# Antibody Fv design against deacetoxycephalosporin C synthase

The target is the Fe2OG dioxygenase domain of deacetoxycephalosporin C synthase from Amycolatopsis lactamdurans.

Target sequence: DCEPLLRLRYFPEVPEDRVAEEQPLRMAPHYDLSIVTLIHQTPCANGFVSLQVEVDGSYVDIPAQPGAVLVFCGAVATLVADGAIKAPKHHVAAPGADKRVGSSRTSSVFFLRP

Starting Fv (heavy chain H: and light chain L:, each numbered sequentially; target residues take no prefix): VH: EVQLVESGGGLVQPGGSLRLSCAASGFTVEYYKMHWVRQAPGKGLEWVGWIDINDGDTDYADSVKGRFTISADTSKNTAYLQMNSLRAEDTAVYYCAREYFGLDYWGQGTLVTVSS VL: DIQMTQSPSSLSASVGDRVTITCRASQDNPFDFAWYQQKPGKAPKLLIYSDNKLQSGVPSRFSGSGSGTDFTLTISSLQPEDFATYYCQQDYLYRYTFGQGTKVEIK

Predicted starting complex, target first:
Amino acid sequence: DCEPLLRLRYFPEVPEDRVAEEQPLRMAPHYDLSIVTLIHQTPCANGFVSLQVEVDGSYVDIPAQPGAVLVFCGAVATLVADGAIKAPKHHVAAPGADKRVGSSRTSSVFFLRP
Amino acid sequence: EVQLVESGGGLVQPGGSLRLSCAASGFTVEYYKMHWVRQAPGKGLEWVGWIDINDGDTDYADSVKGRFTISADTSKNTAYLQMNSLRAEDTAVYYCAREYFGLDYWGQGTLVTVSS
Amino acid sequence: DIQMTQSPSSLSASVGDRVTITCRASQDNPFDFAWYQQKPGKAPKLLIYSDNKLQSGVPSRFSGSGSGTDFTLTISSLQPEDFATYYCQQDYLYRYTFGQGTKVEIK
């Protein structure tokens, strides 16, 4: 049996006082405790890409695309597959001063949970 | 520069309560898992628990669950450990730590002594 | 929760020696594994994250290896500043466990 969760998030334009932070983030690096996670996101008007996924020790941008739904495997999928499928770490980055204006975005996240 | 400073440690009687603070600078606590890890005198490290403020989630080691509560105040950029029903085995240096990949920044710790 | 067994519990070594410390998890760990160094009176310091990734600012003589149940920290050429206690740590569904520690002492 599955227990779905839909989470709607709004990320407002990054305030001016946060641009001096080292490694500014809107959501910490994590893996999901789901079987699978589906994400639809809106792009920032200024082109900044907040959603990034960890690949081999580096974060890679996942830009919003119209009509596209991103699919992540969660930790439960990792356990069912005896580690053959990794739950990717991901985070939501915050821009610096040059991309602060126009940085608001939204996401709709559907968690398929056991 | 990232810094974490714990405070609030001290001497307390068994059954008593104490609240520890972890003041952060150089990053926003809301967006990281913030951990408490303790070390009894002459012993190894023991994970106590964490808070993910953004999702409103916490988790705790079985040894402290039901007695300890982790919280945060985002306006002060500070995490807290509320310790209730303290026991002698809770005597330790308590560290706070930020999780990025691994626990990459630690405070210097604050000592809690539970003794009559 | 997964038990972590470090071995050895202590060792004596000379400057220049190759040192190997192992940790065994009580069951497979498909999630994160890390190593920490702690000197007396100091907070722990992250050395290795995600099994084998070197933390920024950590000397390249430190390396991590292993997967599943068996993980190893290696110091290729021990330096005077490396005499410390080392802890492994694992993450299993966001529940965290440290090994009991390995004290590395000067011979």
């Amino acid at each position: 049996d599955c227990e779905p969760l839909l989470r709607l998030r709004y990320f407002p334009e990054v305030p001016e006082d946060r641009v001096a932070e080292e490694q500014p983030l809107r959501m910490a690096p994590h893996y999901d405790l789901s079987i699978v996670t589906l994400i639809h996101q809106t792009p920032c008007a200024n082109g900044f890409v907040s959603l990034q996924v960890e690949v081999d020790g580096s974060y890679v941008d996942i830009p919003a695309q119209p009509g596209a739904v991103l699919v992540f495997c969660g930790a439960v999928a990792t356990l069912v597959a005896d580690g053959a499928i990794k739950a990717p770490k991901h985070h939501v980055a915050a821009p610096g001063a040059d991309k602060r204006v126009g940085s608001s975005r939204t996401s709709s996240v559907f968690f398929l949970r056991p | 520069e990232v810094q974490l400073v714990e405070s609030g440690g001290g001497l307390v009687q068994p059954g008593g309560s104490l609240r520890l603070s972890c003041a952060a600078s150089g990053f926003t606590v809301e967006y990281y898992k913030m951990h408490w890890v303790r070390q009894a005198p002459g012993k190894g490290l023991e994970w106590v628990g964490w808070i993910d403020i953004n999702d409103g989630d916490t988790d705790y080691a079985d040894s402290v669950k039901g007695r300890f509560t982790i919280s945060a105040d985002t306006s002060k950029n500070t995490a807290y450990l509320q310790m209730n029903s303290l026991r002698a085995e809770d005597t330790a240096v308590y560290y706070c730590a930020r999780e990025y990949f691994g626990l990459d920044y630690w405070g210097q710790g604050t000592l809690v002594t539970v003794s009559s | 929760d997964i038990q972590m067994t470090q071995s050895p519990s202590s060792l004596s070594a000379s400057v220049g020696d190759r040192v190997t410390i192992t940790c065994r998890a009580s069951q497979d760990n498909p999630f994160d594994f890390a190593w920490y160094q702690q000197k007396p009176g100091k907070a722990p310091k992250l050395l290795i994250y995600s099994d084998n990734k070197l933390q920024s600012g950590v000397p390249s003589r430190f390396s991590g290896s292993g997967s599943g149940t068996d993980f190893t920290l290696t110091i290729s050429s021990l330096q005077p500043e490396d005499f410390a206690t080392y802890y492994c740590q694992q993450d299993y569904l966001y529940r965290y466990t440290f090994g009991q520690g390995t004290k590395v002492e000067i011979k």

All structures and binding effects described here are computed, and none is measured.

## Trial 1: H:Y32V/L:F31L/L:D91S/L:Y94V

H:Y32 hydrogen-bonds to the Q23 backbone, and L:F31 lies against Y31, A75, T78 and L79. L:D91 and L:Y94 both hydrogen-bond to Y31.

Computed binding goes down sharply, and no reliable pose emerges. Shrinking all these side chains probably removes too much contact, especially around Y31.

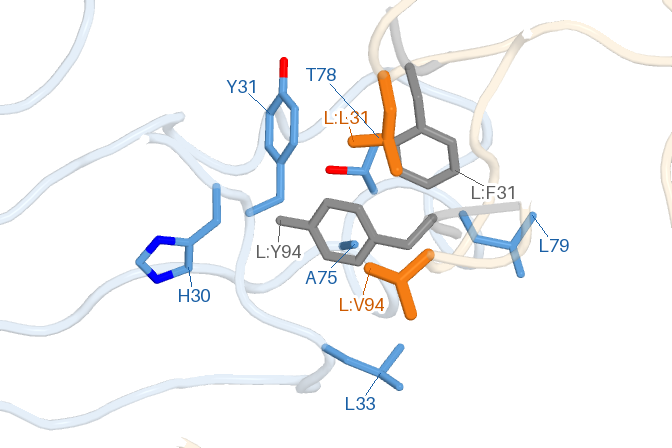
L:F31L and L:Y94V near Y31, L33 and L79, with old side chains gray, new ones orange and target residues blue. The close-ups each come from a single predicted structure, whose polar contacts are dashed; the text goes by what most predictions agree on, which may be fewer bonds.

## Trial 2: H:N54Y/L:F31M

H:N54 only grazes R9, R26 and M27, while L:F31 fills the patch between Y31 and L79.

The pair is predicted to be tolerated, with little net change, and the starting design remains the running best. The tyrosine lies against R9, F11 and M27 and bonds to the Y10 backbone. The methionine keeps Y31 and A75 but loses T78 and L79, so gain and loss may cancel.

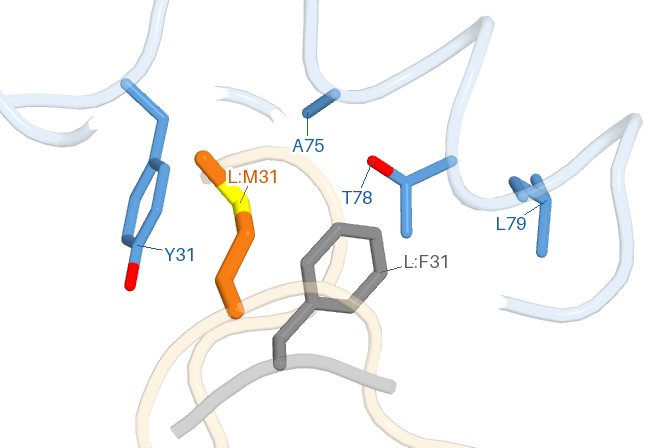
L:F31M beside Y31, A75, T78 and L79.

## Trial 3: H:Y32R

H:Y32, in CDR-H1, rests against L25 and bonds to the Q23 backbone.

Predicted affinity is much higher, and this design becomes the running best. The arginine hydrogen-bonds to the backbones of E22 and R26 and touches A28. Its long reach and multiple donors seem to suit this loop's exposed carbonyls. Elsewhere H:Y31 gains F11 and H:W50 gains L33, although H:T28 loses E21.

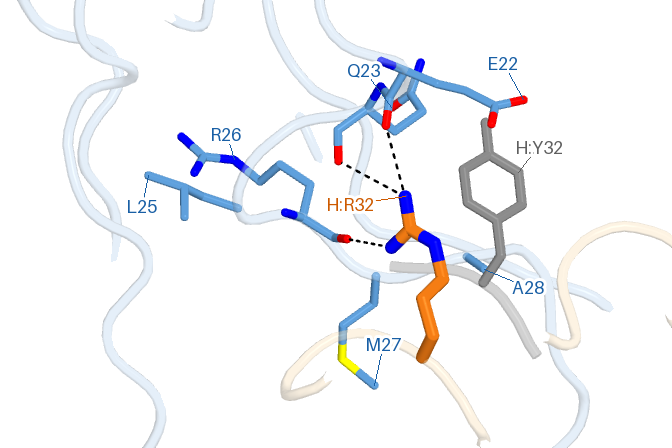
H:Y32R along the target loop from E22 to A28.

## Trial 4: H:R32Y/H:I53P/H:N54G/L:P30L

H:R32 holds the E22 and R26 backbones, H:I53 has no steady contact, H:N54 brushes R9 and M27, and L:P30 touches T78 and G83.

The modelled interface deteriorates. The restored tyrosine returns to Q23 and L25, the new proline and glycine make no steady contact, and the leucine meets T78 and L79. Given trial 3, losing the arginine probably contributes.

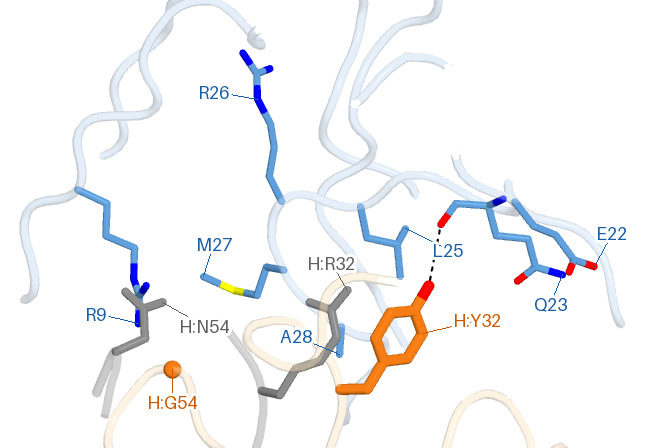
H:R32Y and H:N54G with R9, E22, Q23, L25 and R26.

## Trial 5: H:W50F/H:N54K/H:G56E/L:F31V

H:W50 leans on L33, H:N54 and H:G56 lie at the fringe near R9 and R7, and L:F31 covers Y31, A75, T78 and L79.

This set is predicted to be severely damaging and yields no trustworthy pose. Reduced hydrophobic cover or a lysine near the target's arginines could be responsible.

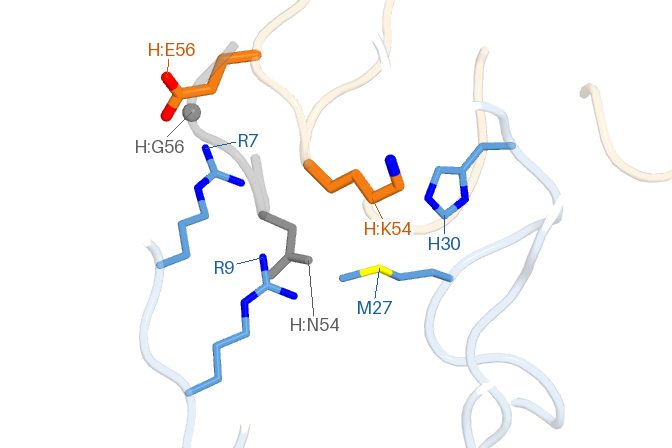
H:N54K and H:G56E near R7, R9 and M27.

## Trial 6: H:D55K/H:F101I

H:D55, in CDR-H2, forms salt bridges with R7 and R9. H:F101, in CDR-H3, contacts P29.

Computed binding goes down steeply. The lysine finds H30 and D32 but gives up the arginine salt bridges, and the isoleucine hardly reaches P29. Reversing the charge beside a basic patch is a likely cost.

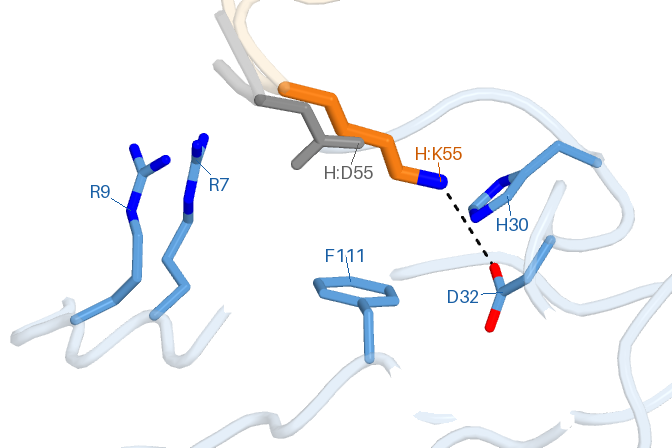
H:D55K among R7, R9, H30 and D32.

## Trial 7: H:Y31K/H:G56P

H:Y31 nestles against F11, L25 and R26, whereas H:G56 only skims R7.

Predicted affinity is far lower, and the complex cannot be placed with confidence. Lysine may replace the broad ring poorly beside R26, and proline may strain CDR-H2.

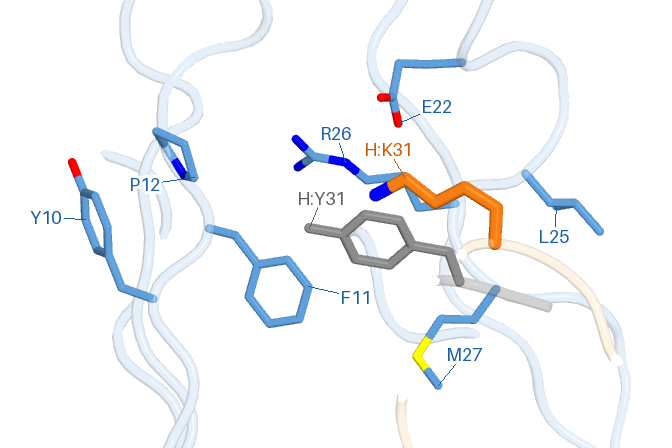
H:Y31K near F11, L25 and R26.

## Trial 8: H:Y31I/L:D32N

H:Y31 contacts F11, L25 and R26, and L:D32 forms a salt bridge with K89.

The combination is computed to be strongly unfavorable. The isoleucine makes only glancing contact, and the asparagine holds K89 by a hydrogen bond without the charge pairing. H:R32 and H:R98 also release E22. Both edits plausibly weaken an anchor.

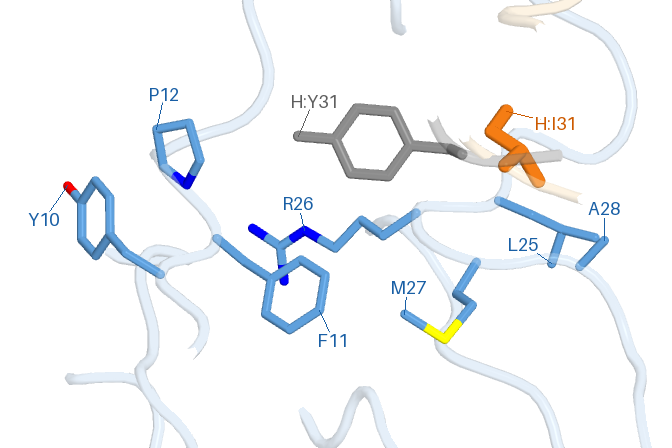
H:Y31I facing F11, L25, R26 and A28.

## Trial 9: H:N54Y/H:D55Q/H:D57Y/L:F33L

H:D55 pairs with R7 and R9, and its neighbors H:N54 and H:D57 touch the target only lightly. L:F33 has no steady contact.

The modelled interface deteriorates greatly. The pose shifts, with the new CDR-H2 residues reaching L33, F111 and R113 while CDR-H1 loses its hold on R18 and E22. The added contacts apparently fail to repay this and the loss of H:D55's salt bridges.

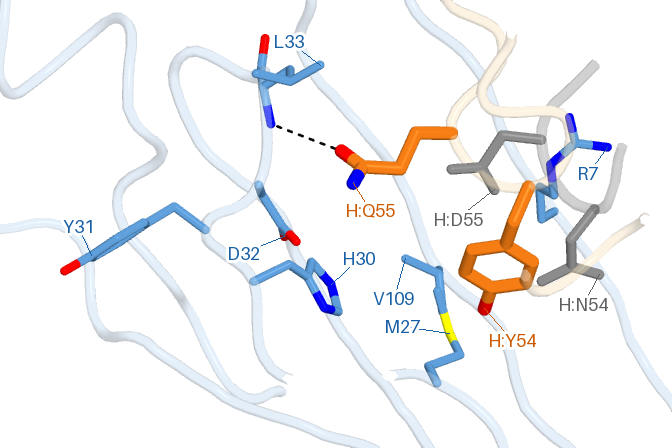
H:D55Q and H:N54Y near R7, M27 and L33.

## Trial 10: H:R32S/H:N54Y/L:S50V/L:Y92T

H:R32 bonds to the E22 and R26 backbones, H:N54 brushes R9 and M27, L:S50 hydrogen-bonds to K89, and L:Y92 rests on L79.

Computed binding goes down by a wide margin, leaving no dependable pose. Serine probably cannot span the arginine's reach, and valine has no hydroxyl for K89, but neither effect is isolated.

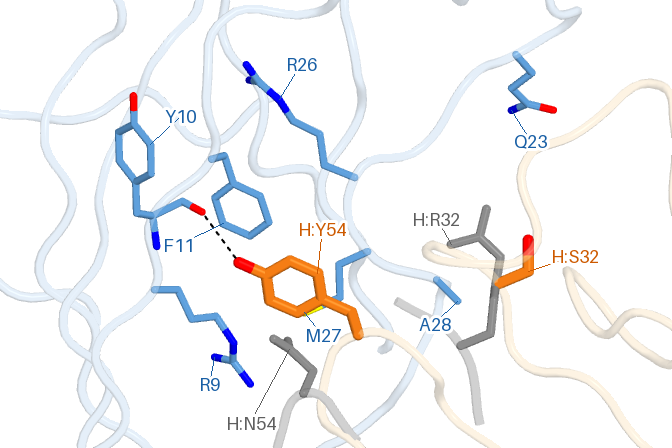
H:N54Y and H:R32S near R9, F11, R26 and A28.

## Trial 11: H:Y31T/H:N54D/L:F31D/L:Y94T

H:Y31 contacts F11, L25 and R26, and H:N54 grazes R9 and M27. L:F31 and L:Y94 both lie against Y31.

The edits are predicted to be highly damaging, and the pose is uncertain. Swapping aromatic rings for small polar groups likely strips cover from both hydrophobic patches.

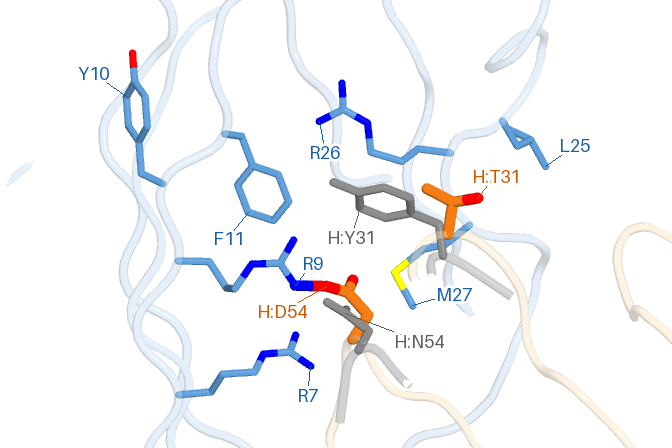
H:Y31T and H:N54D near R9, F11, L25 and R26.

## Trial 12: H:F101R

In the running best, H:F101 sits against P29.

Predicted affinity is lower. The arginine merely brushes Y59, and H:R32 loses its bond to E22. In this setting, a nonpolar contact seems to be traded for a charge with no partner.

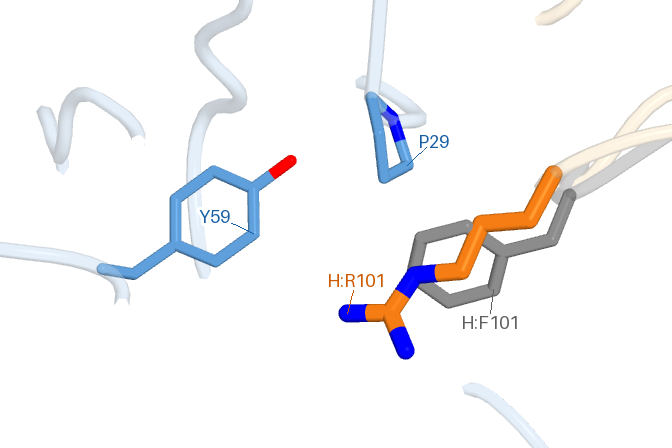
H:F101R near P29 and Y59.

## Trial 13: H:D57Q/L:S50D

H:D57 lies loosely by R7 and R113, and L:S50, in CDR-L2, hydrogen-bonds to K89.

The pair is computed to be very unfavorable. The glutamine makes little contact. The new aspartate forms a salt bridge with K89 but sits close to E54, where repulsion may offset the gain. H:D55 also loses R9, and L:D91 loses Y31.

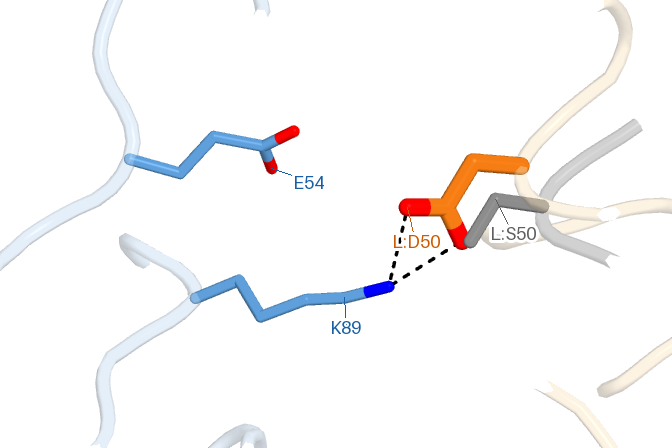
L:S50D beside E54 and K89.

## Trial 14: H:E30R/H:K33W/L:K53N/L:D91E

H:E30 and H:K33 have no steady contacts, L:K53 grazes E54, and L:D91 hydrogen-bonds to Y31.

The modelled interface improves, and all four edits join H:Y32R in the running best. The glutamate retains Y31, the asparagine meets G57, the tryptophan skims A28, P29 and H30, and H:R30 stays free. H:V2 gains E22 and H:T28 regains E21, while H:R32 lets go of E22 and A28. These mixed changes do not single out a cause.

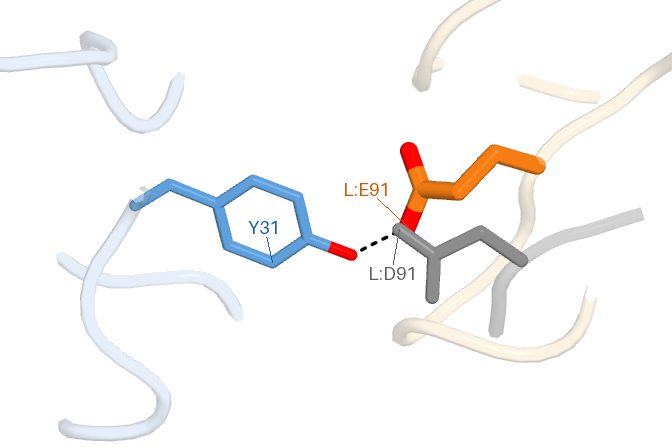
L:D91E beside Y31.

## Trial 15: H:T28S/H:F101R

H:T28 hydrogen-bonds to R18 and E21. H:F101 now lies along E54, G57, S58 and Y59.

Computed binding goes up, and both edits are kept. The serine retains E21, and the arginine contacts E54 and Y59 and bonds to the G57 backbone. H:R32 gains a salt bridge with E22, and L:S50 bonds to E54. Unlike in trial 12, H:R101 has polar partners, which may explain the difference, though H:T28S could share the credit.

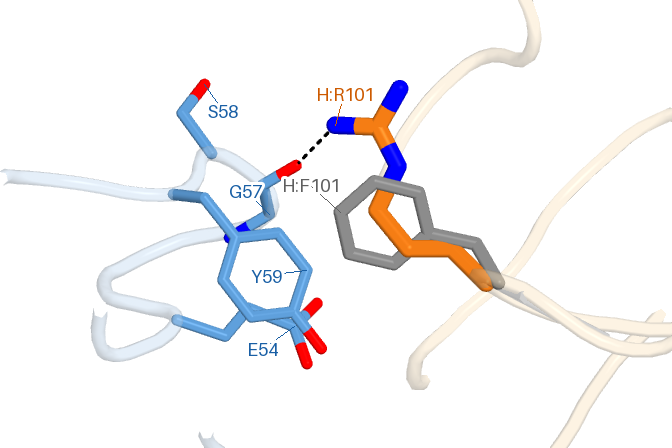
H:F101R with E54, G57, S58 and Y59.

## Final design

The overall best comes from trial 15 and carries H:T28S/H:E30R/H:Y32R/H:K33W/H:F101R/L:K53N/L:D91E. Its predicted affinity is much higher than the starting design's, and its interface is modelled with confidence.

Final sequence: VH: EVQLVESGGGLVQPGGSLRLSCAASGFSVRYRWMHWVRQAPGKGLEWVGWIDINDGDTDYADSVKGRFTISADTSKNTAYLQMNSLRAEDTAVYYCAREYRGLDYWGQGTLVTVSS VL: DIQMTQSPSSLSASVGDRVTITCRASQDNPFDFAWYQQKPGKAPKLLIYSDNNLQSGVPSRFSGSGSGTDFTLTISSLQPEDFATYYCQQEYLYRYTFGQGTKVEIK

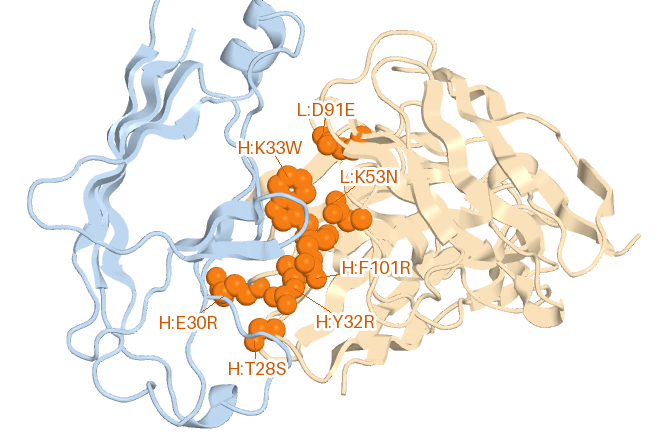
The final complex, with the target pale blue, the binder pale orange and side chains that differ from the start as orange spheres.

## What this target wants

The predictions most clearly favor arginine at H:32, where it joins H:R98 in pairing with E22. They also favor aromatic rings at H:Y31 against L25 and R26, and at L:F31 and L:Y94 around Y31, with H:Y100 covering P29 and L:Y92 and L:L93 covering L79. Acids suit H:55 opposite R9, L:32 opposite K89 and L:91 beside Y31. Arginine at H:101 appears useful only when it can reach E54 and G57.

The predictions argue against shrinking the aromatic anchors, removing the charge at H:55 or L:32, and placing an acid at L:50 beside E54. These cautions come from combined edits, so each position's share remains uncertain.